User: The target is a thioredoxin-like fold domain-containing protein from the Terrabacteria group.

Target sequence: MGLFGKKKETIQVGMSAPEVSDARVKILGPGCRKCQALEASVTRALAEMGSAEPIEHVTDYAQIAAYSVMSTPALVIDGAVVSSGTVLDVEEVKTLLRQKLQAPK

Starting nanobody sequence: EVQLVESGGGLVQAGGSLGLSCSASGLTYPILIWGWYRQAPGKQREFVARIVDSGRTRYADTVKGRFTISRDNAKNTVYLQMNSLKPEDTAVYYCSSLDSAFETYWGQGTLVTVSS

Reply: All structures and binding effects discussed here come from computer modelling, not from measurement.

User: Numbering sequentially along each chain, what does Val52→Phe + Arg56→Ser do in the nanobody's CDR2?

Reply: It is expected to hurt. Val52 rests against the target's Glu92, while Arg56 forms a salt bridge with its Asp89 and touches Glu91. The variant has no reliable pose, so its contacts are unknown, but serine cannot replace that charge pairing.

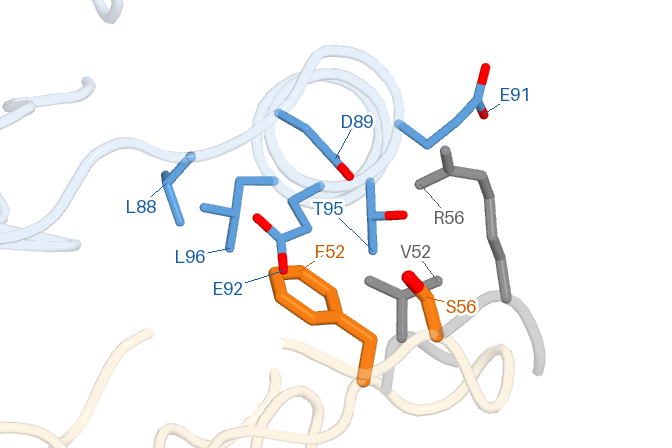
Val52→Phe + Arg56→Ser near target Asp89, Glu91 and Glu92, with old side chains gray, new ones orange and target residues blue. Here and below, any dashes link polar atoms that lie close in one sampled model; a bond that most other predictions lack is treated as absent in the text.

User: And Arg56→Ser + Arg58→Gly?

Reply: This is a far poorer predicted binder, with no dependable placement. Arg58 makes salt bridges to the target's Asp89 and Glu92 and a hydrogen bond to its Val87 backbone. Removing both arginines probably leaves this acidic patch with too little positive charge opposite it.

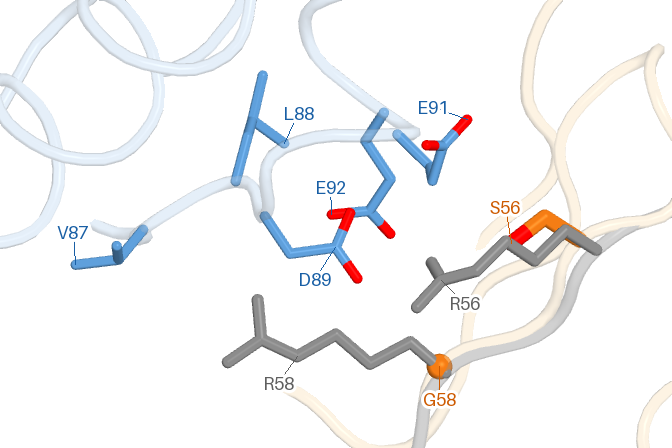
Arg56→Ser + Arg58→Gly, laid onto the earlier pose, near target Val87, Asp89 and Glu92.

User: What about Trp34→Met in CDR1?

Reply: The predicted effect is negative, and the starting design remains the current lead. Trp34 makes no lasting contact with the target and the variant's pose is uncertain, so contacts do not explain the result.

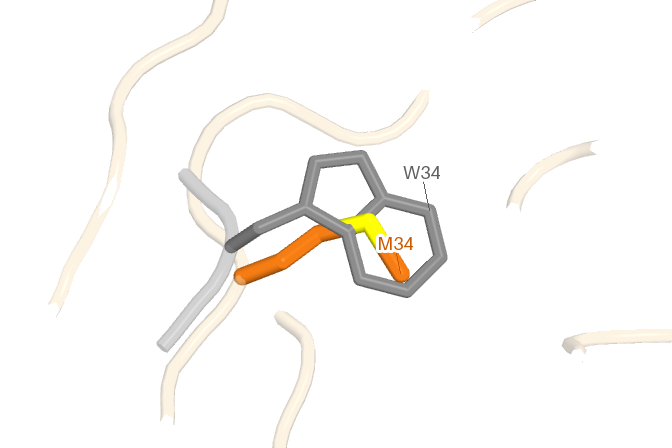
Trp34→Met, with no target residue close enough to draw.

User: How does Leu32→Lys + Phe102→Ala fare?

Reply: It is much less likely to bind, by the model, and its pose is unresolved. Leu32 lies against the target's Gln99. Phe102, in CDR3, nestles among the target's Ile77, Ala80, Val82, Leu96, Gln99 and Lys100. Alanine would leave that largely nonpolar site underfilled, though the new lysine may also contribute.

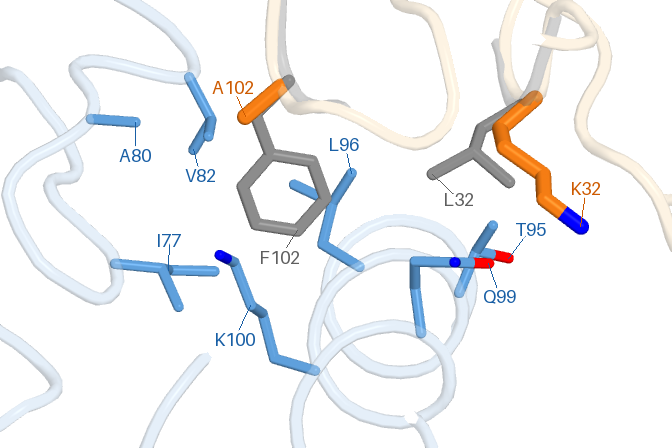
Leu32→Lys + Phe102→Ala, laid onto the earlier pose, near target Ile77, Val82, Leu96 and Gln99.

User: What happens with Asp53→Glu in CDR2?

Reply: It is expected to hurt. Asp53 only grazes the target's Thr95, and glutamate keeps the charge while adding length. The model cannot place the variant with confidence, and the cause is unclear.

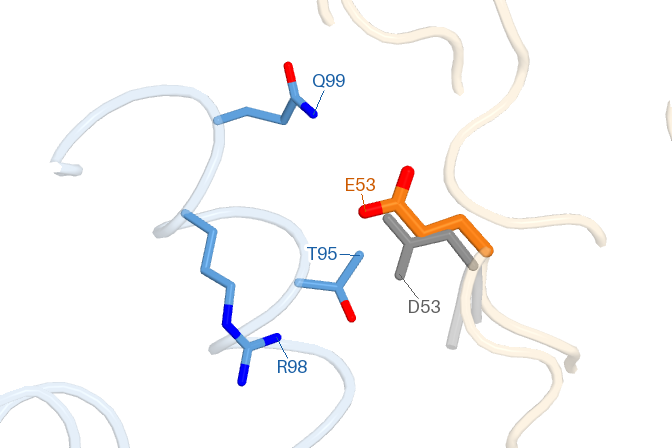
Asp53→Glu near target Thr95, Arg98 and Gln99.

User: And Ile33→Leu + Val52→Asp?

Reply: The predicted effect is strongly negative, with no trustworthy pose. Ile33 meets the target's Leu96, and Val52 its Glu92. Aspartate would put one negative charge beside another, a plausible penalty, although the changed shape at position 33 could matter too.

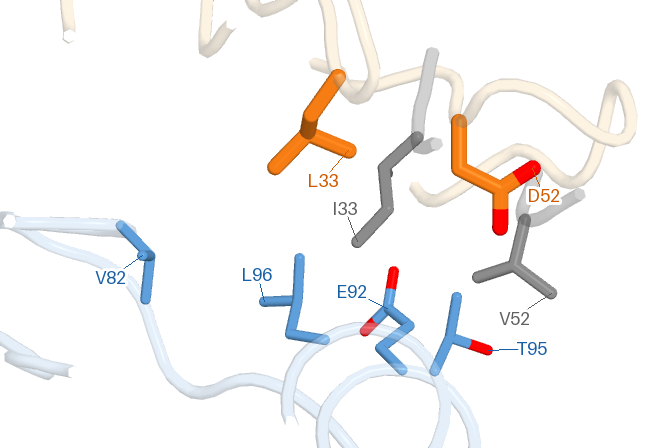
Ile33→Leu + Val52→Asp near target Glu92 and Leu96.

User: What does Val52→Phe + Arg58→Gly do?

Reply: It gives a better predicted binder and becomes the current lead. Where valine reached only Glu92, Phe52 spreads across the target's Leu88, Glu92, Thr95 and Leu96. Gly58 gives up the arginine's salt bridges and hydrogen bond.

The framework also joins in: the binder's Tyr37 hydrogen-bonds to the target's Ser84 backbone, Arg45 meets Met70, and Phe47 meets Gly85. Some packing is lost, including binder Leu98 against target Leu96. The ring plausibly covers the helix surface better, but neither mutation is isolated. Both failed earlier alongside Arg56→Ser, which suggests that Arg56 matters.

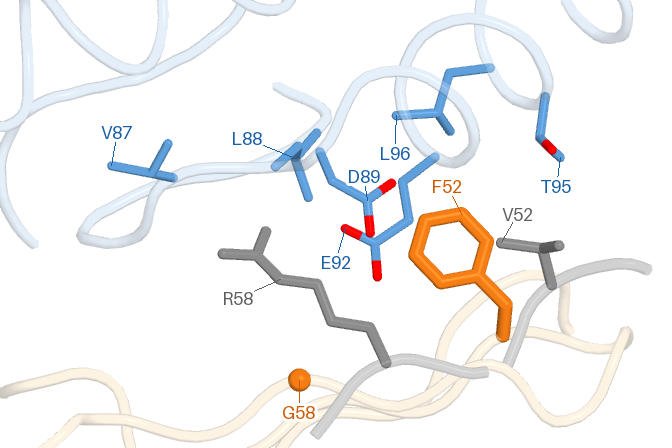
Val52→Phe + Arg58→Gly near target Leu88, Asp89, Glu92, Thr95 and Leu96.

User: From that lead, what about Arg50→Phe + Thr104→Ile?

Reply: It is expected to hurt badly, and no clear pose emerges. Arg50, in CDR2, hydrogen-bonds to the target's Thr86 and Val87 backbone, leans on Leu88 and forms a salt bridge with Glu92. Phenylalanine can supply none of those polar links. Thr104, in CDR3, merely brushes the target's Val81, so position 50 is the likelier cause.

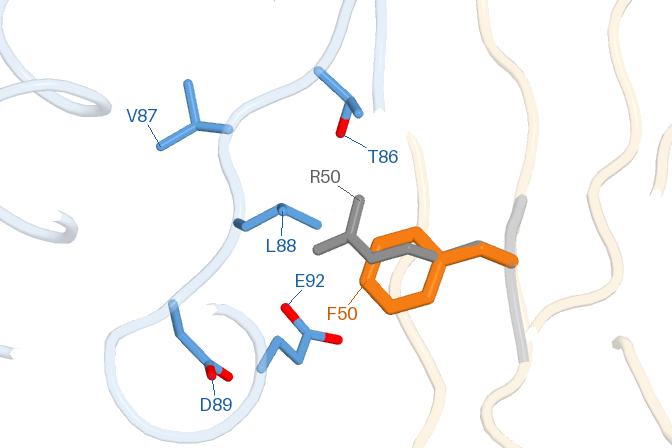
Arg50→Phe, laid onto the earlier pose, near target Thr86, Val87, Leu88 and Glu92.

User: And Trp34→Met, now on the current lead?

Reply: This time the predicted effect is positive, and the mutation is carried forward. Neither side chain holds a steady target contact, and neighbouring Ile33 loses touch with the target's Leu96, so contacts do not account for the gain. Position 34 usually faces the nanobody's core, so the effect may be indirect, and it evidently depends on the surrounding sequence.

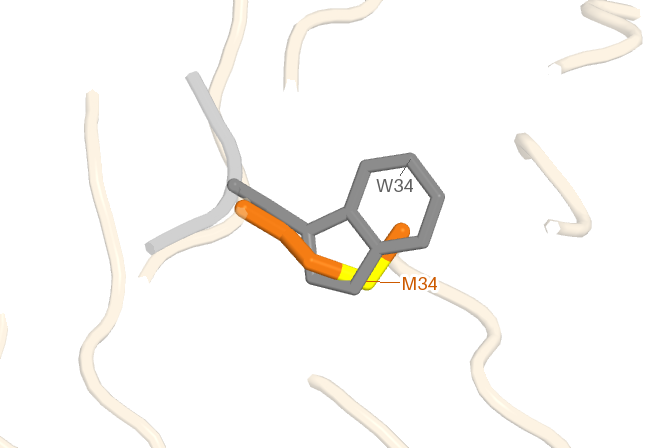
Trp34→Met, with no target residue within drawing range.

User: How does Arg50→Lys + Phe52→Met compare?

Reply: It is a much poorer predicted binder. Lys50 keeps the salt bridge to the target's Glu92 but loses the hydrogen bonds to Thr86 and Val87. Met52 touches Glu92 and Thr95 without reaching Leu96, though the binder's Ile33 regains that contact. Charge alone may be insufficient at position 50, but the lost ring could also be responsible.

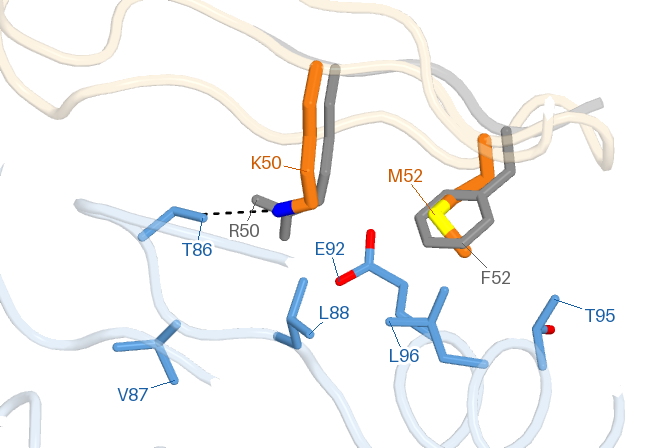
Arg50→Lys + Phe52→Met near target Thr86, Val87, Glu92 and Leu96.

User: What about Phe52→Asn + Gly58→Tyr?

Reply: By the model, it is far less likely to bind. Small, polar Asn52 only skims the target's Glu92 and leaves Thr95 and Leu96. Tyr58 adds a hydrogen bond to the target's Asp89 and lies against Glu92, which the binder's Arg56 no longer rests on. The additions apparently cannot make up for the lost aromatic packing.

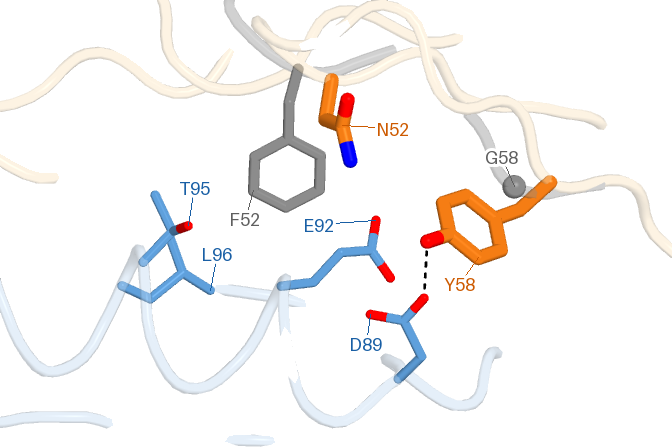
Phe52→Asn + Gly58→Tyr near target Asp89, Glu92, Thr95 and Leu96.

User: And Leu32→His by itself?

Reply: The predicted effect is strongly negative. Leucine sits against the target's Gln99, whereas the histidine variant cannot be placed reliably. A flat, polar ring may suit this spot less well than an aliphatic side chain.

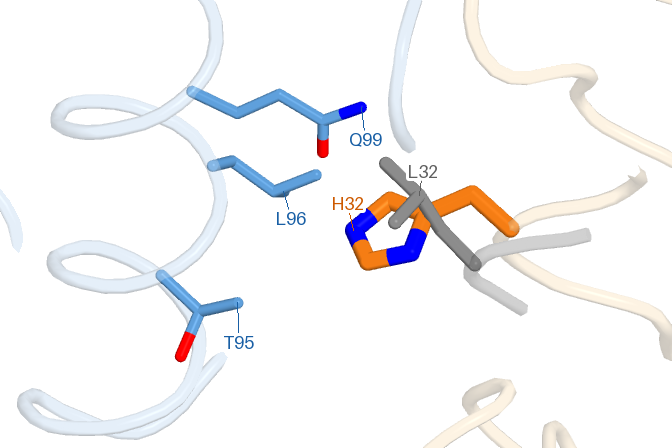
Leu32→His near target Thr95, Leu96 and Gln99.

User: What does Thr57→Arg do in CDR2?

Reply: Predicted binding is essentially unchanged, and the current lead stays. Both residues have only marginal contact with the target's Glu92, so the added charge finds no salt bridge. Elsewhere, the binder's Arg50 gains packing against Glu92, and its Ser100 loses a backbone hydrogen bond to the target's Gln99.

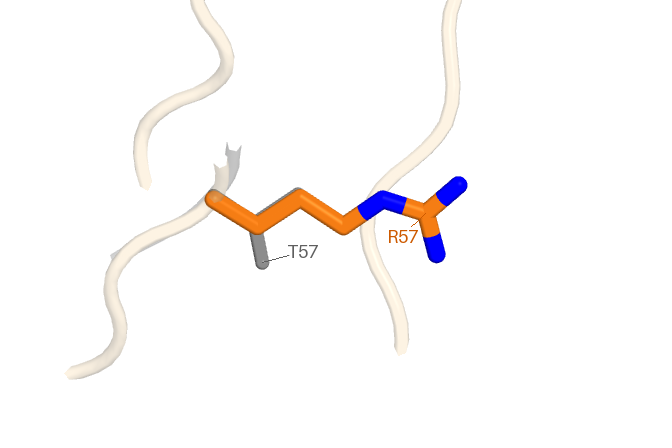
Thr57→Arg, with no target residue near enough to show.

User: What about Leu32→Pro?

Reply: It is expected to hurt considerably. Proline hardly reaches the target's Gln99, and the binder's Arg56 loses its packing against Glu92, although Ile33 recovers target Leu96. Proline is nonpolar, but it is probably too short here and may also distort CDR1.

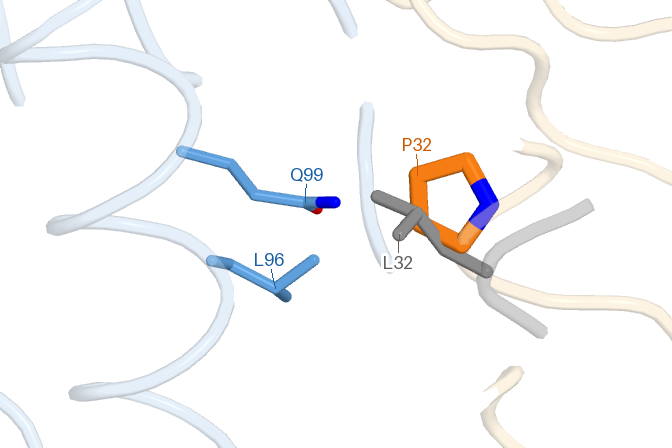
Leu32→Pro near target Leu96 and Gln99.

User: And Arg50→Phe + Phe102→Trp?

Reply: This is a far poorer predicted binder, without a settled pose. Arg50's polar links to the target's Thr86, Val87 and Glu92 are again forfeited. Tryptophan might also crowd the site around the target's Val82 and Leu96, but this pair cannot establish that.

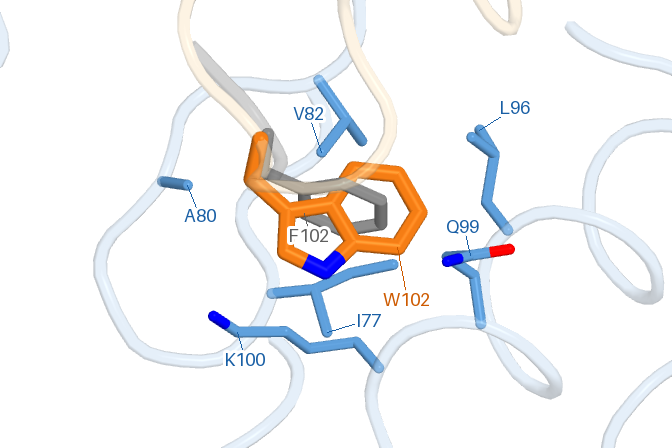
Phe102→Trp, laid onto the earlier pose, near target Ile77, Val82, Leu96 and Lys100.

User: How does Leu32→Ile + Thr57→Ser fare?

Reply: It is expected to help, and becomes the current lead. Ile32 keeps the contact with the target's Gln99, and Ser57, like threonine, just brushes Glu92. The binder's Ile33 regains target Leu96, while Ser100 loses its backbone hydrogen bond to Gln99. Isoleucine may seat CDR1 better, but similar shifts appear in poorer variants, and neither mutation can be credited alone.

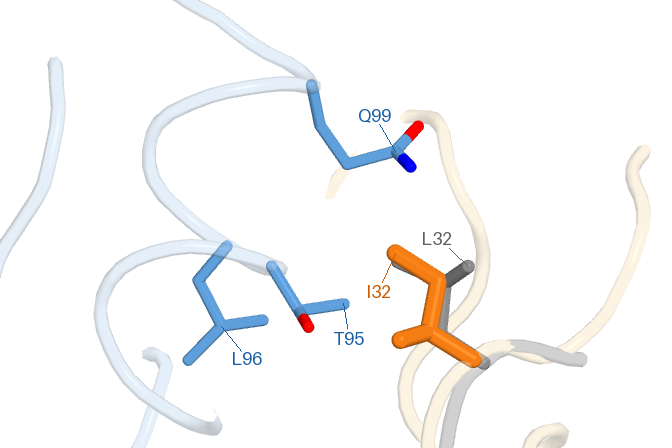
Leu32→Ile near target Thr95, Leu96 and Gln99.

User: What about Arg50→Trp + Ala101→Trp?

Reply: The model finds it much less likely to bind and gives no firm placement. Trp50 cannot reproduce arginine's salt bridge to the target's Glu92. Ala101, in CDR3, has only slight contact with the target's Lys100, and a bulky ring there may add a problem of its own.

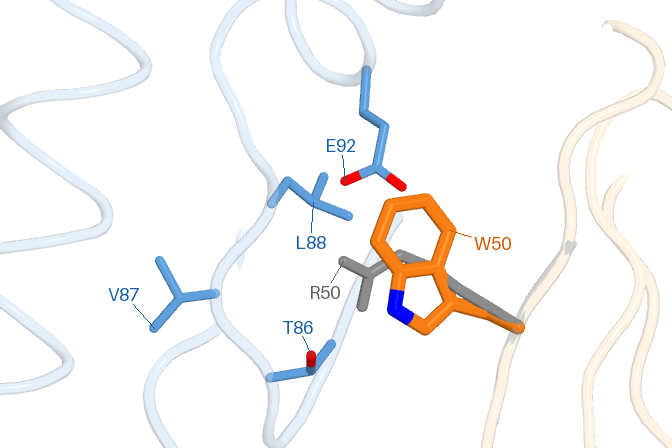
Arg50→Trp, laid onto the earlier pose, near target Thr86, Val87, Leu88 and Glu92.

User: And the reversions Ile32→Leu + Phe52→Val?

Reply: The predicted effect is strongly negative, and the pose becomes uncertain. Ile32 contacts the target's Gln99, and Phe52 covers its Glu92, Thr95 and Leu96. Since earlier leads accommodate Leu32, the lost ring is the likelier cause, especially without the Arg58 that accompanied valine at the start.

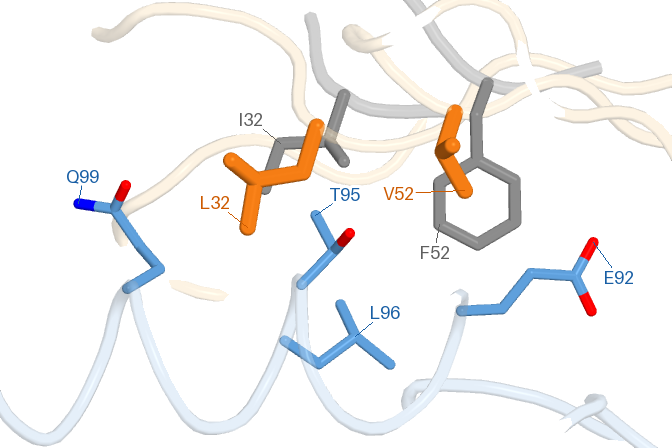
Ile32→Leu + Phe52→Val near target Glu92, Thr95, Leu96 and Gln99.

User: What does Leu98→Phe do in CDR3?

Reply: It is expected to hurt severely. Leucine touches the target's Val82, and phenylalanine reaches Leu96 as well, but the binder's Tyr37 loses its hydrogen bond to the target's Ser84 backbone. The larger ring may nudge the framework out of position, outweighing the extra contact.

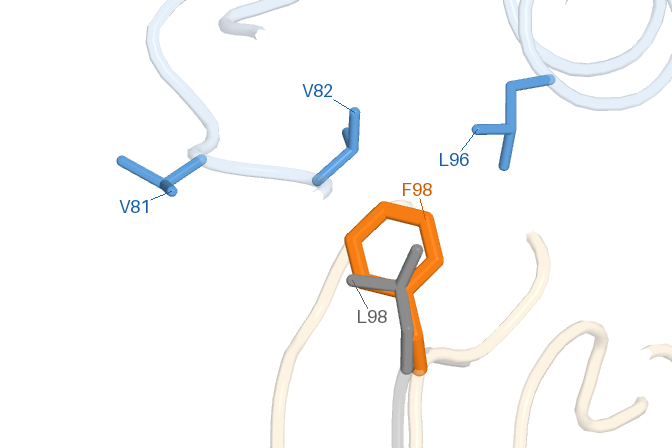
Leu98→Phe near target Val81, Val82 and Leu96.

User: Which design comes out best, and what does this target want from a binder?

Reply: The best carries Leu32→Ile + Trp34→Met + Val52→Phe + Thr57→Ser + Arg58→Gly. It is a far better predicted binder than the start, with a moderately confident interface.

Final sequence: EVQLVESGGGLVQAGGSLGLSCSASGLTYPIIIMGWYRQAPGKQREFVARIFDSGRSGYADTVKGRFTISRDNAKNTVYLQMNSLKPEDTAVYYCSSLDSAFETYWGQGTLVTVSS

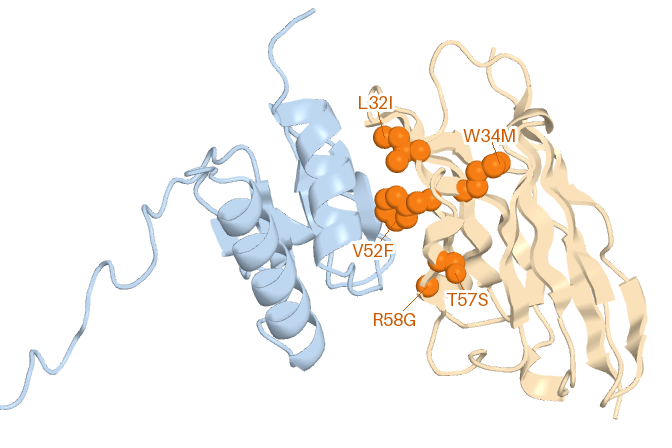
The final complex, with the target pale blue, the binder pale orange and side chains that differ from the start as orange spheres.

The predictions favor arginines facing the target's acidic patch: Arg50 for Glu92, with hydrogen bonds to Thr86 and Val87, and Arg56 for Asp89. They also favor aromatic cover, with Phe52 over the target's Glu92, Thr95 and Leu96, and Phe102 in the site around Ile77, Val82 and Leu96. These preferences are inferred from paired mutations.

Branched aliphatic side chains suit binder positions 32, 33 and 98, opposite the target's Gln99, Leu96 and Val82. The framework completes the modelled interface, with Tyr37 bonding to the target's Ser84 backbone, Phe47 against Thr86, and Arg45 and Trp106 against Met70.

The predictions argue against replacing Arg50 or Arg56, putting a small or acidic residue at 52, using histidine or proline at 32, and enlarging Leu98 to phenylalanine. Met34 and Gly58 are favored only in context, since each also appears in a poorer variant.